Shaping a minibinder for a bacterial cyclic nucleotide-binding protein

The target is a bacterial protein containing a cyclic nucleotide-binding domain. The site is a mostly helical surface formed largely by the later part of the chain, with a few loops alongside. The binder is a 68-residue miniprotein with two helices joined by a loop.

Target sequence: MIDLLDVPLFRGLDPATARAVAAVFARRTLEPMECLFHQGDQGDSLVVVLDGLLELVQDDSGEDVHLADVGPGRVLGLVSLVDPGPRTATLRALDDAEVAVLDQPTFRKLWDAQGDAAARLHFQLALASIHELRSGHRKLLELLYEPLRDRMPPSDADVAKVQARVYQAGFFR

Starting binder: MKLEEIHELFVEFVKKTQKSRKENEKFLIKNFGKNSKKIEKRMKKMEKVEEELEEEFKKRFKKILEKD

Computed backbone of the complex, before any changes:
Amino acid sequence: MIDLLDVPLFRGLDPATARAVAAVFARRTLEPMECLFHQGDQGDSLVVVLDGLLELVQDDSGEDVHLADVGPGRVLGLVSLVDPGPRTATLRALDDAEVAVLDQPTFRKLWDAQGDAAARLHFQLALASIHELRSGHRKLLELLYEPLRDRMPPSDADVAKVQARVYQAGFFR
Amino acid sequence: MKLEEIHELFVEFVKKTQKSRKENEKFLIKNFGKNSKKIEKRMKKMEKVEEELEEEFKKRFKKILEKD
């Protein structure tokens, strides 16, 4: 388990601001196989994993495709918070899990009520988005090459098969 | 107001990072497996883009806060 205040998102905030921001997140517990959201759901919220292991899955022609394990400290849905739209994957708990959720209406209430805290949160969210960009490309390369590790150098057919699967999977909102 | 300007900057920034991510992901998916030098060059380019985006955001954010 990780304390919400220890998540990297809050690390750049002074203690009083961090507590004020953390207080507006809604905490949820999930049982194994319970979904926080499904692919296609309207997404308008940021999700922080506090405890347990979850997975992102995507339907590929009637078959669930595992995209990633998601553990404590992970932040999901930053784009959904600023540009709501359909979730590109289902987030499902693998064991007992706890998450913290900040939806767009609650983010706006923080803005109206505690403008300085909201401004500081905007800065930390922007830094988080760059951090996720930096790490995500490395993880994508790992995903692309993992199925090919016993087939190097890969054939054109091997590459095409991985390409087709990954194009269908999409990426997180 | 300052907070509205900060929010607009933030939305612009997140959209820029999302666009950059998607373009690079498409490149990596298209080019993996056959041309490691092409992948390496792209990753170095993306590191520079990431640094430039972060620097621009920080500069503009600070400038908004410094208004009267």

All structures and binding outcomes here are computed, and none is measured. Each candidate makes two substitutions in the best design so far and is compared with it. Residues numbered up to 68 below belong to the binder, and all higher numbers belong to the target.

Do Val11 to Ala and Glu25 to Phe push affinity up or down? Prediction: far down. Both sit in the first helix, and position 11 only grazes the target's Val82 either way. Glu25 rests against Leu140, whereas the ring also reaches Gly136, His137, Val166 and Gly170. Meanwhile Leu28 and Ile39 lose Leu141, so the added bulk may disturb the neighboring fit. The starting design stays.

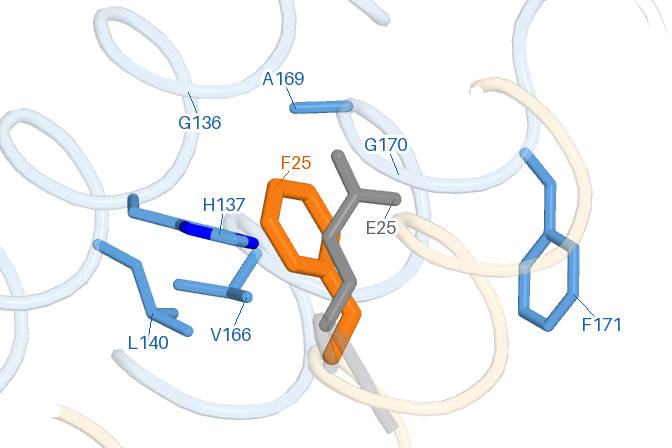
Glu25 to Phe near Gly136, His137, Leu140 and Val166, with the old side chain gray, the new one orange and target residues blue. In every panel, a dashed line is a polar contact in that particular model; some don't hold up in repeat predictions, and the text doesn't count them.

Do Lys15 to Met and Phe61 to Ile compromise recognition of the target? Prediction: yes, recognition suffers. Lys15, in the first helix, lies at the edge of Asp83, and methionine gives up the positive charge for only glancing contacts. In the second helix, Ile61 still meets Phe123, but may cover it less well than an aromatic ring does. Neither substitution is kept.

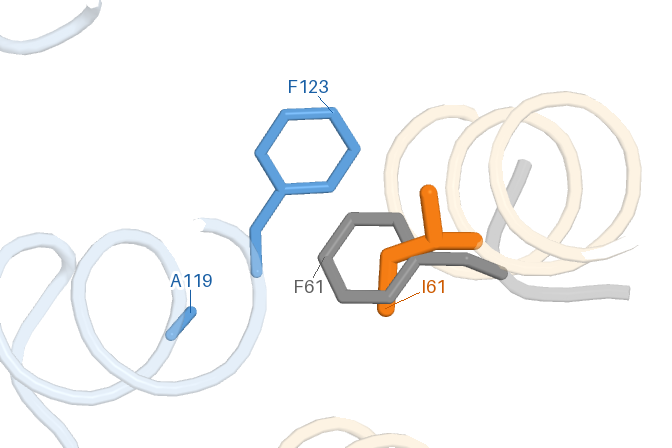
Phe61 to Ile beside the target's Ala119 and Phe123.

Met43 to Val with Lys58 to Asp: good idea or bad idea for binding? Prediction: bad idea, binding drops sharply. Both shorten side chains on the second helix. Met43 spans His137 and Leu141, while valine reaches only Leu141. Lys58 lies against Phe123, which aspartate hardly reaches. The loop's Phe32 also loses Tyr145 and Leu148. Reach seems to matter along this helix, and the longer residues stay.

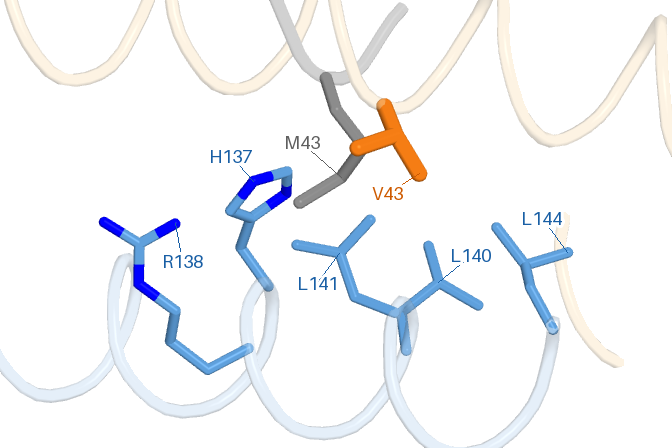
Met43 to Val with the target's His137, Leu140, Leu141 and Leu144.

Which way do Leu3 to Ile and Phe61 to Gln move affinity? Prediction: steeply down. Near the start of the first helix, Ile3 keeps Trp111, Ala118 and Ala119 but loses Gly115. Gln61 still meets Phe123, now offering a polar amide to a hydrophobic ring. This second setback on replacing Phe61 suggests the aromatic pairing is useful, though neither candidate isolates it. The pair is dropped.

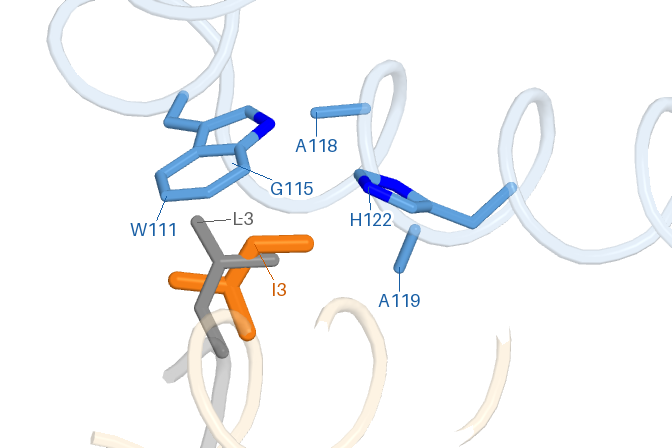
Leu3 to Ile among the target's Trp111, Gly115, Ala118 and Ala119.

Is recognition compromised by Phe13 to Gln and Glu50 to Arg? Prediction: yes, it weakens. Phe13, in the first helix, covers Ala126 and Ile130, and glutamine keeps only Ile130. Glu50, in the second, forms a salt bridge with the target's Arg134, and arginine puts two positive charges close together instead. Lost hydrophobic cover and repulsion could both contribute, and the starting design stands.

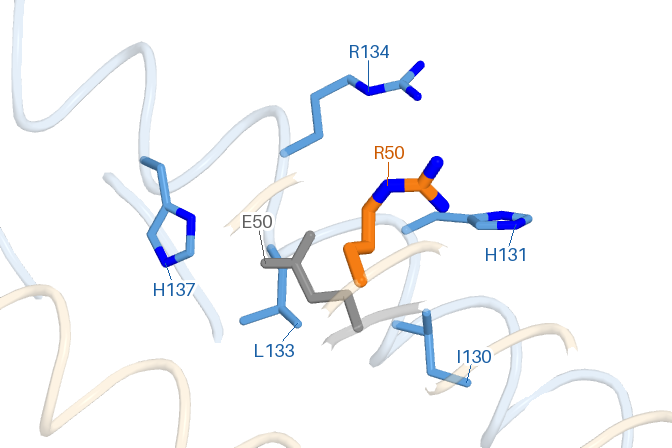
Glu50 to Arg near the target's Ile130, Leu133 and Arg134.

How about His7 to Gln with Phe13 to Ile: good or bad for binding? Prediction: bad, binding falls. Gln7, in the first helix, stays against Trp111 and His122 but lacks the hydrogen bond that His7 makes to His122. Ile13 keeps both of phenylalanine's partners. Nearby, Leu3 loses Ala119 and Glu4 loses Trp111, hinting that this end of the helix sits less snugly. Both substitutions are set aside.

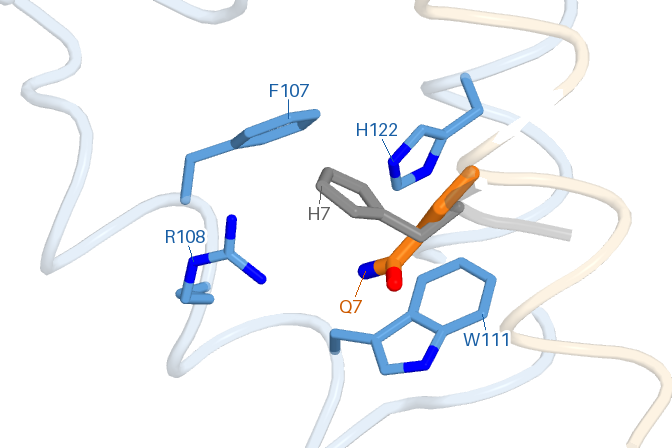
His7 to Gln beside the target's Trp111 and His122.

Would you expect Leu3 to Ile and Phe10 to Leu to raise affinity or lower it? Prediction: affinity rises. Ile3 trades Gly115 for His122. Leu10, further along the first helix, meets the same Val82, His122, Leu125 and Ala126 as phenylalanine, so the smaller side chain may simply fit this largely hydrophobic pocket better. Ile3 also appeared in a poor candidate, which casts more suspicion on its partner there, Gln61. Both substitutions carry forward into the new best design so far.

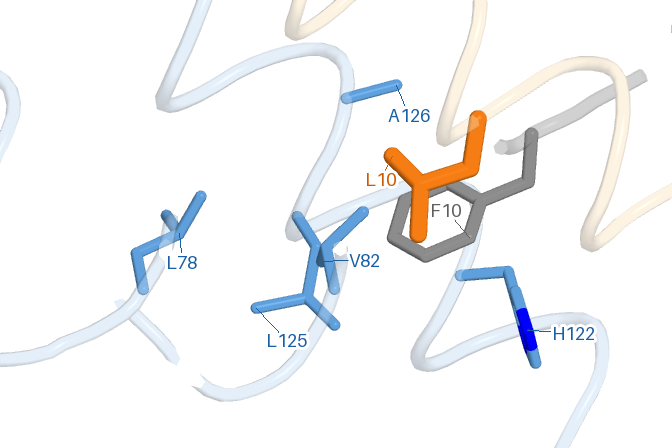
Phe10 to Leu among the target's Val82, His122, Leu125 and Ala126.

Do Ser20 to Gly and Glu47 to Lys harm recognition? Prediction: no, it is about the same. Ser20, in the first helix, only brushes Leu133 and His137, and Glu47, in the second, only brushes Arg134. Neither replacement holds a lasting contact. These positions appear peripheral, which could explain why even a charge reversal is tolerated. The best design so far is unchanged.

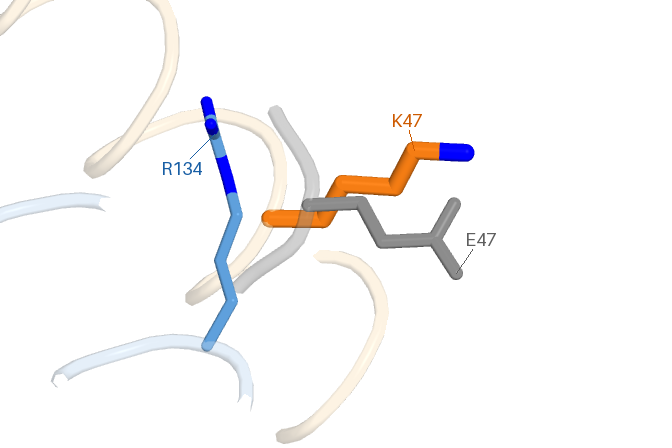
Glu47 to Lys near the target's Arg134.

Leu53 to Ile plus Lys58 to Trp: a good move for binding or a bad one? Prediction: bad, and by a wide margin. On the second helix, Leu53 touches Ile130, a contact isoleucine cannot hold. Trp58 extends lysine's contact with Phe123 to Leu127 and Ile130, but across the binder Thr17 loses Ile130 and its hydrogen bond to Ser129. The large ring may shift how the helices sit. Neither is adopted.

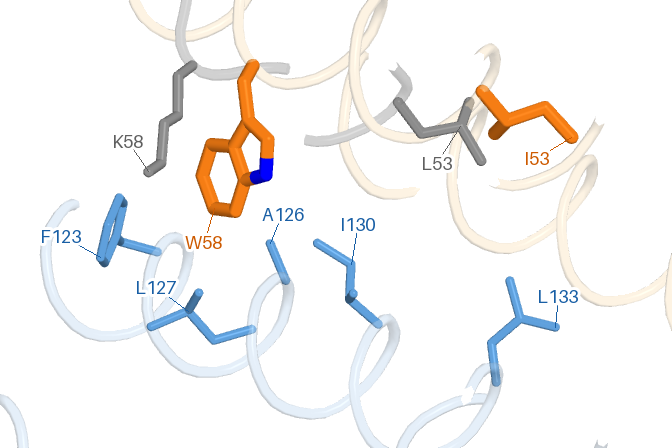
Lys58 to Trp and Leu53 to Ile near the target's Phe123, Leu127 and Ile130.

Does affinity go up or down with Leu10 to Met and Glu54 to Ala? Prediction: down. Met10 keeps leucine's partners and adds Phe107. Glu54, on the second helix, lies against Leu127 and hydrogen-bonds to His131 in the best design so far, while alanine only skims that surface. The loss could come from that missing bond or from methionine's greater flexibility, and the pair is discarded.

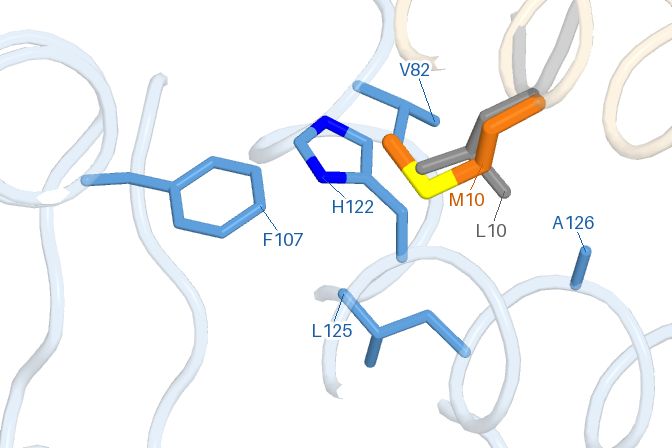
Leu10 to Met with the target's Val82, Phe107, His122, Leu125 and Ala126.

Do Arg21 to Phe and Met46 to Ile compromise recognition? Prediction: no, recognition improves. Arg21, in the first helix, rests against Tyr167 and Phe172. Phenylalanine instead settles among Leu133, Gly136, His137, Leu140, Val166, Phe171 and Phe172, a mostly nonpolar hollow that should suit a ring better than a charge. Position 46, in the second helix, touches His137 before and after. Phe21 is the likelier cause, though it is not tested alone. Both substitutions join the best design so far.

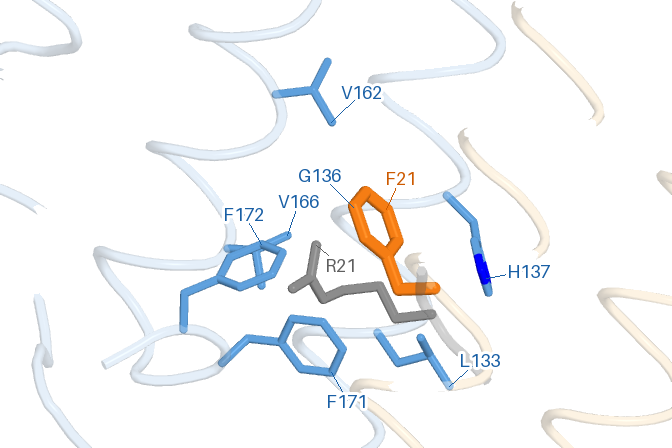
Arg21 to Phe among the target's Leu133, His137, Val166, Phe171 and Phe172.

Gly33 to Arg with Glu50 to Gln: good idea or bad? Prediction: bad idea, binding drops. In the loop, Gly33 grazes Asp150 and Arg151, and arginine merely grazes Pro153. Gln50 preserves glutamate's hydrogen bond to His137 but loses the salt bridge to Arg134. Both replacements of Glu50 thus point toward a need for negative charge, though losing a flexible loop glycine may also cost something. Gly33 and Glu50 stay.

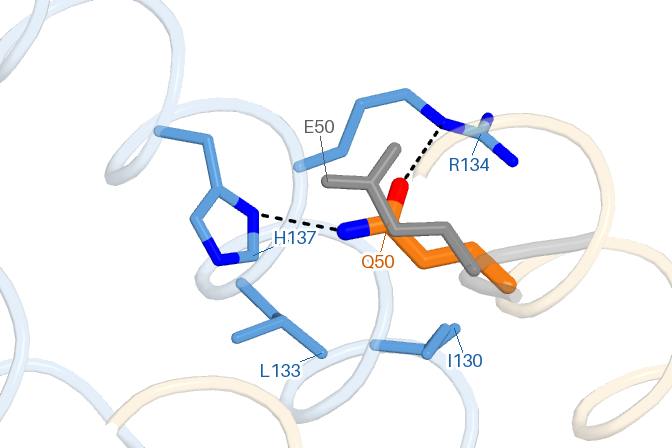
Glu50 to Gln beside the target's Leu133, Arg134 and His137.

Where do Lys15 to Arg and Thr17 to Ile take affinity, up or down? Prediction: neither direction, it seems. Lys15 now forms a salt bridge with Asp83, and arginine preserves it. Ile17, also in the first helix, gives up threonine's hydrogen bond to Ser129 and its contact with Phe171, but lies against Ser129, Ile130 and Leu133. Hydrophobic contact may make up for the lost bond. The pair is not carried forward.

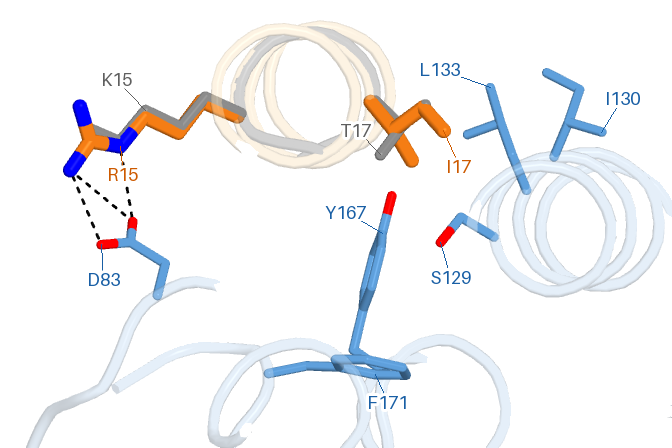
Thr17 to Ile and Lys15 to Arg near the target's Asp83, Ser129, Ile130 and Leu133.

Is recognition weakened by Ile6 to Tyr and His7 to Trp? Prediction: yes, severely. Ile6, early in the first helix, touches His122. Tyrosine adds Trp111, Ala119 and a hydrogen bond involving the backbone with His122. Trp7, however, abandons Trp111 and His122 for Val82, Gln104, Phe107 and Arg108, and Ile3 loses Ala118, Ala119 and His122. Two large rings probably crowd this corner, and both are rejected.

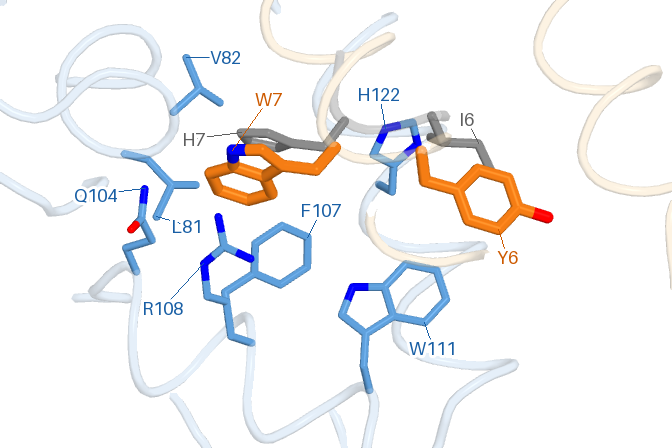
His7 to Trp and Ile6 to Tyr near the target's Phe107, Arg108, Trp111 and His122.

What about Leu10 to Met with Lys22 to Arg: good or bad for binding? Prediction: bad, with a large drop. Met10 again adds Phe107 to leucine's contacts, while Phe13 loses Ala126 and Ser129. Position 22, in the first helix, only brushes Phe172 with either residue. Two setbacks with Met10 suggest it fits less well than leucine, though the contacts do not explain the size of this one. Neither substitution stays.

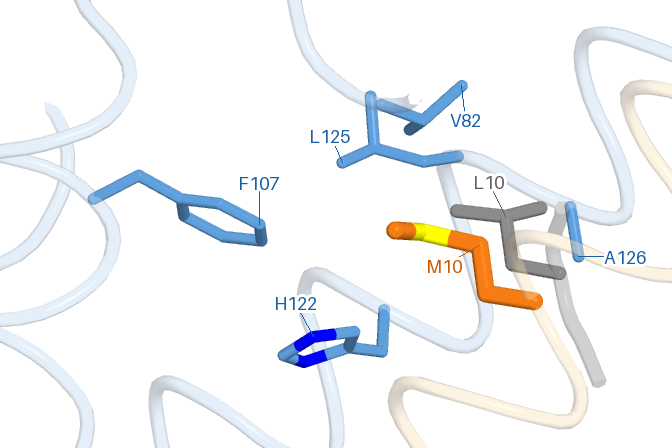
Leu10 to Met near the target's Val82, Phe107, His122 and Ala126.

Do Val14 to Ala and Gln18 to Trp send affinity up or down? Prediction: down. In the middle of the first helix, Val14 nestles against Val79 and Val82, which alanine scarcely reaches. Gln18 touches Val79 and Phe171, while tryptophan leaves Val79 and adds Thr88 and Arg173. Together they uncover the target's valine patch, a plausible cost. The best design so far stands.

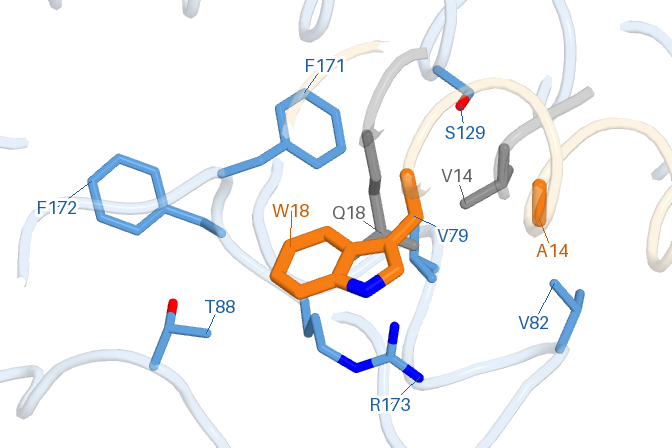
Gln18 to Trp and Val14 to Ala near the target's Val79, Val82, Thr88 and Phe171.

Do Leu10 to Phe and Leu53 to Asn compromise recognition? Prediction: yes, badly. Restoring Phe10 leaves its partners unchanged, but Ile3 loses His122 and Thr17 loses its hydrogen bond to Ser129. Leu53 now only skims Ile130 and Leu133, and polar asparagine loses even that. The result fits a preference for leucine at position 10, though Asn53 may also weaken the binder's own helix. Both leucines stay.

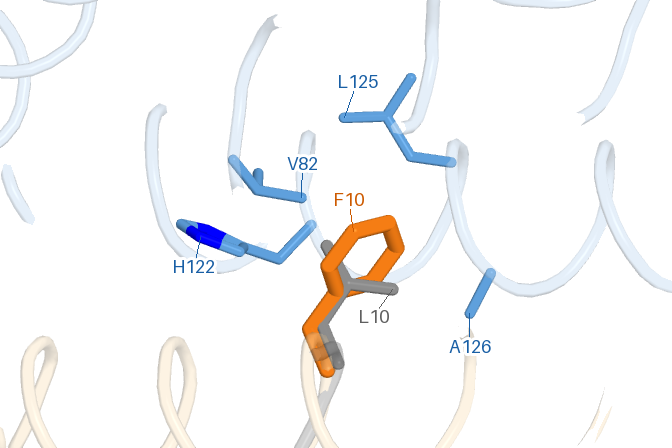
Leu10 to Phe among the target's Val82, His122, Leu125 and Ala126.

Ile3 to Glu with Glu40 to Ile: good idea or bad idea for binding? Prediction: bad idea, binding falls. Of isoleucine's partners Trp111, Ala118, Ala119 and His122, glutamate keeps only Trp111, and His7 slips away from Trp111 and His122. Position 40, in the second helix, has no lasting target contact with either residue. A charge on this nonpolar patch is the likelier problem, and the pair is dropped.

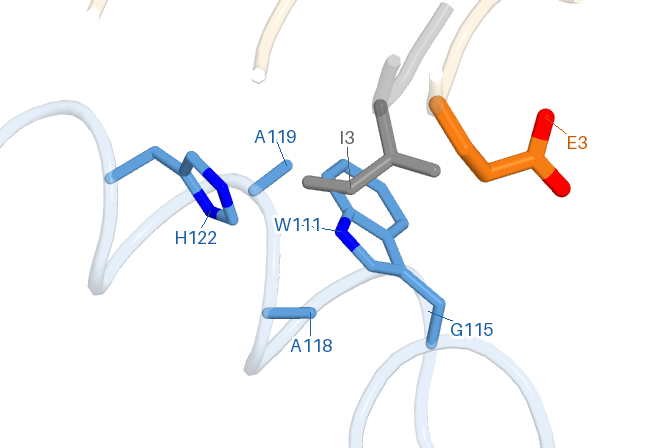
Ile3 to Glu near the target's Trp111, Ala118, Ala119 and His122.

The best design overall carries Leu3 to Ile, Phe10 to Leu, Arg21 to Phe and Met46 to Ile. It is predicted to bind far better than the starting design, with a confidently modelled interface.

Final binder: MKIEEIHELLVEFVKKTQKSFKENEKFLIKNFGKNSKKIEKRMKKIEKVEEELEEEFKKRFKKILEKD

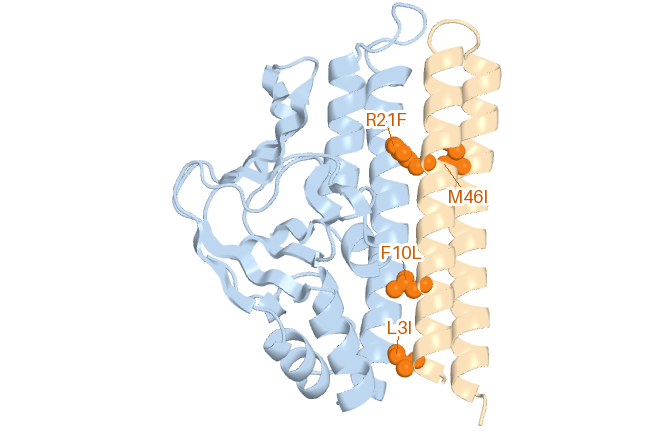
The final complex, with the target pale blue, the binder pale orange and side chains that differ from the start as orange spheres.

What does this target want from a binder? Because substitutions come in pairs, single-position preferences are inferences. On the first helix, the predictions favor compact hydrophobic residues: Ile3 by Trp111, Leu10 between Val82 and Leu125, and Val14 on Val79 and Val82. They also favor His7 hydrogen-bonding to His122, Phe13 over Ala126 and Ile130, and Phe21 in the hollow bounded by Leu133, Val166 and Phe171. Position 15 seems to accept either lysine or arginine opposite Asp83, and position 17 either threonine or isoleucine.

In the loop, Phe32 covers Leu144 and Leu148 in the modelled complex. On the second helix, the predictions favor a long Met43 against Leu141, a negative Glu50 facing Arg134, Leu53 and Glu54 left in place, and Lys58 and an aromatic Phe61 against Phe123.

They disfavor a charge at position 3, methionine or phenylalanine at 10, removing the charge at 50, and shortening side chains that just reach the target. Large rings at 6, 7, 18, 25 and 58 all appear in candidates with weaker predicted binding, even as they touch more of the target. Added bulk looks useful only where a hollow can take it without displacing its neighbors.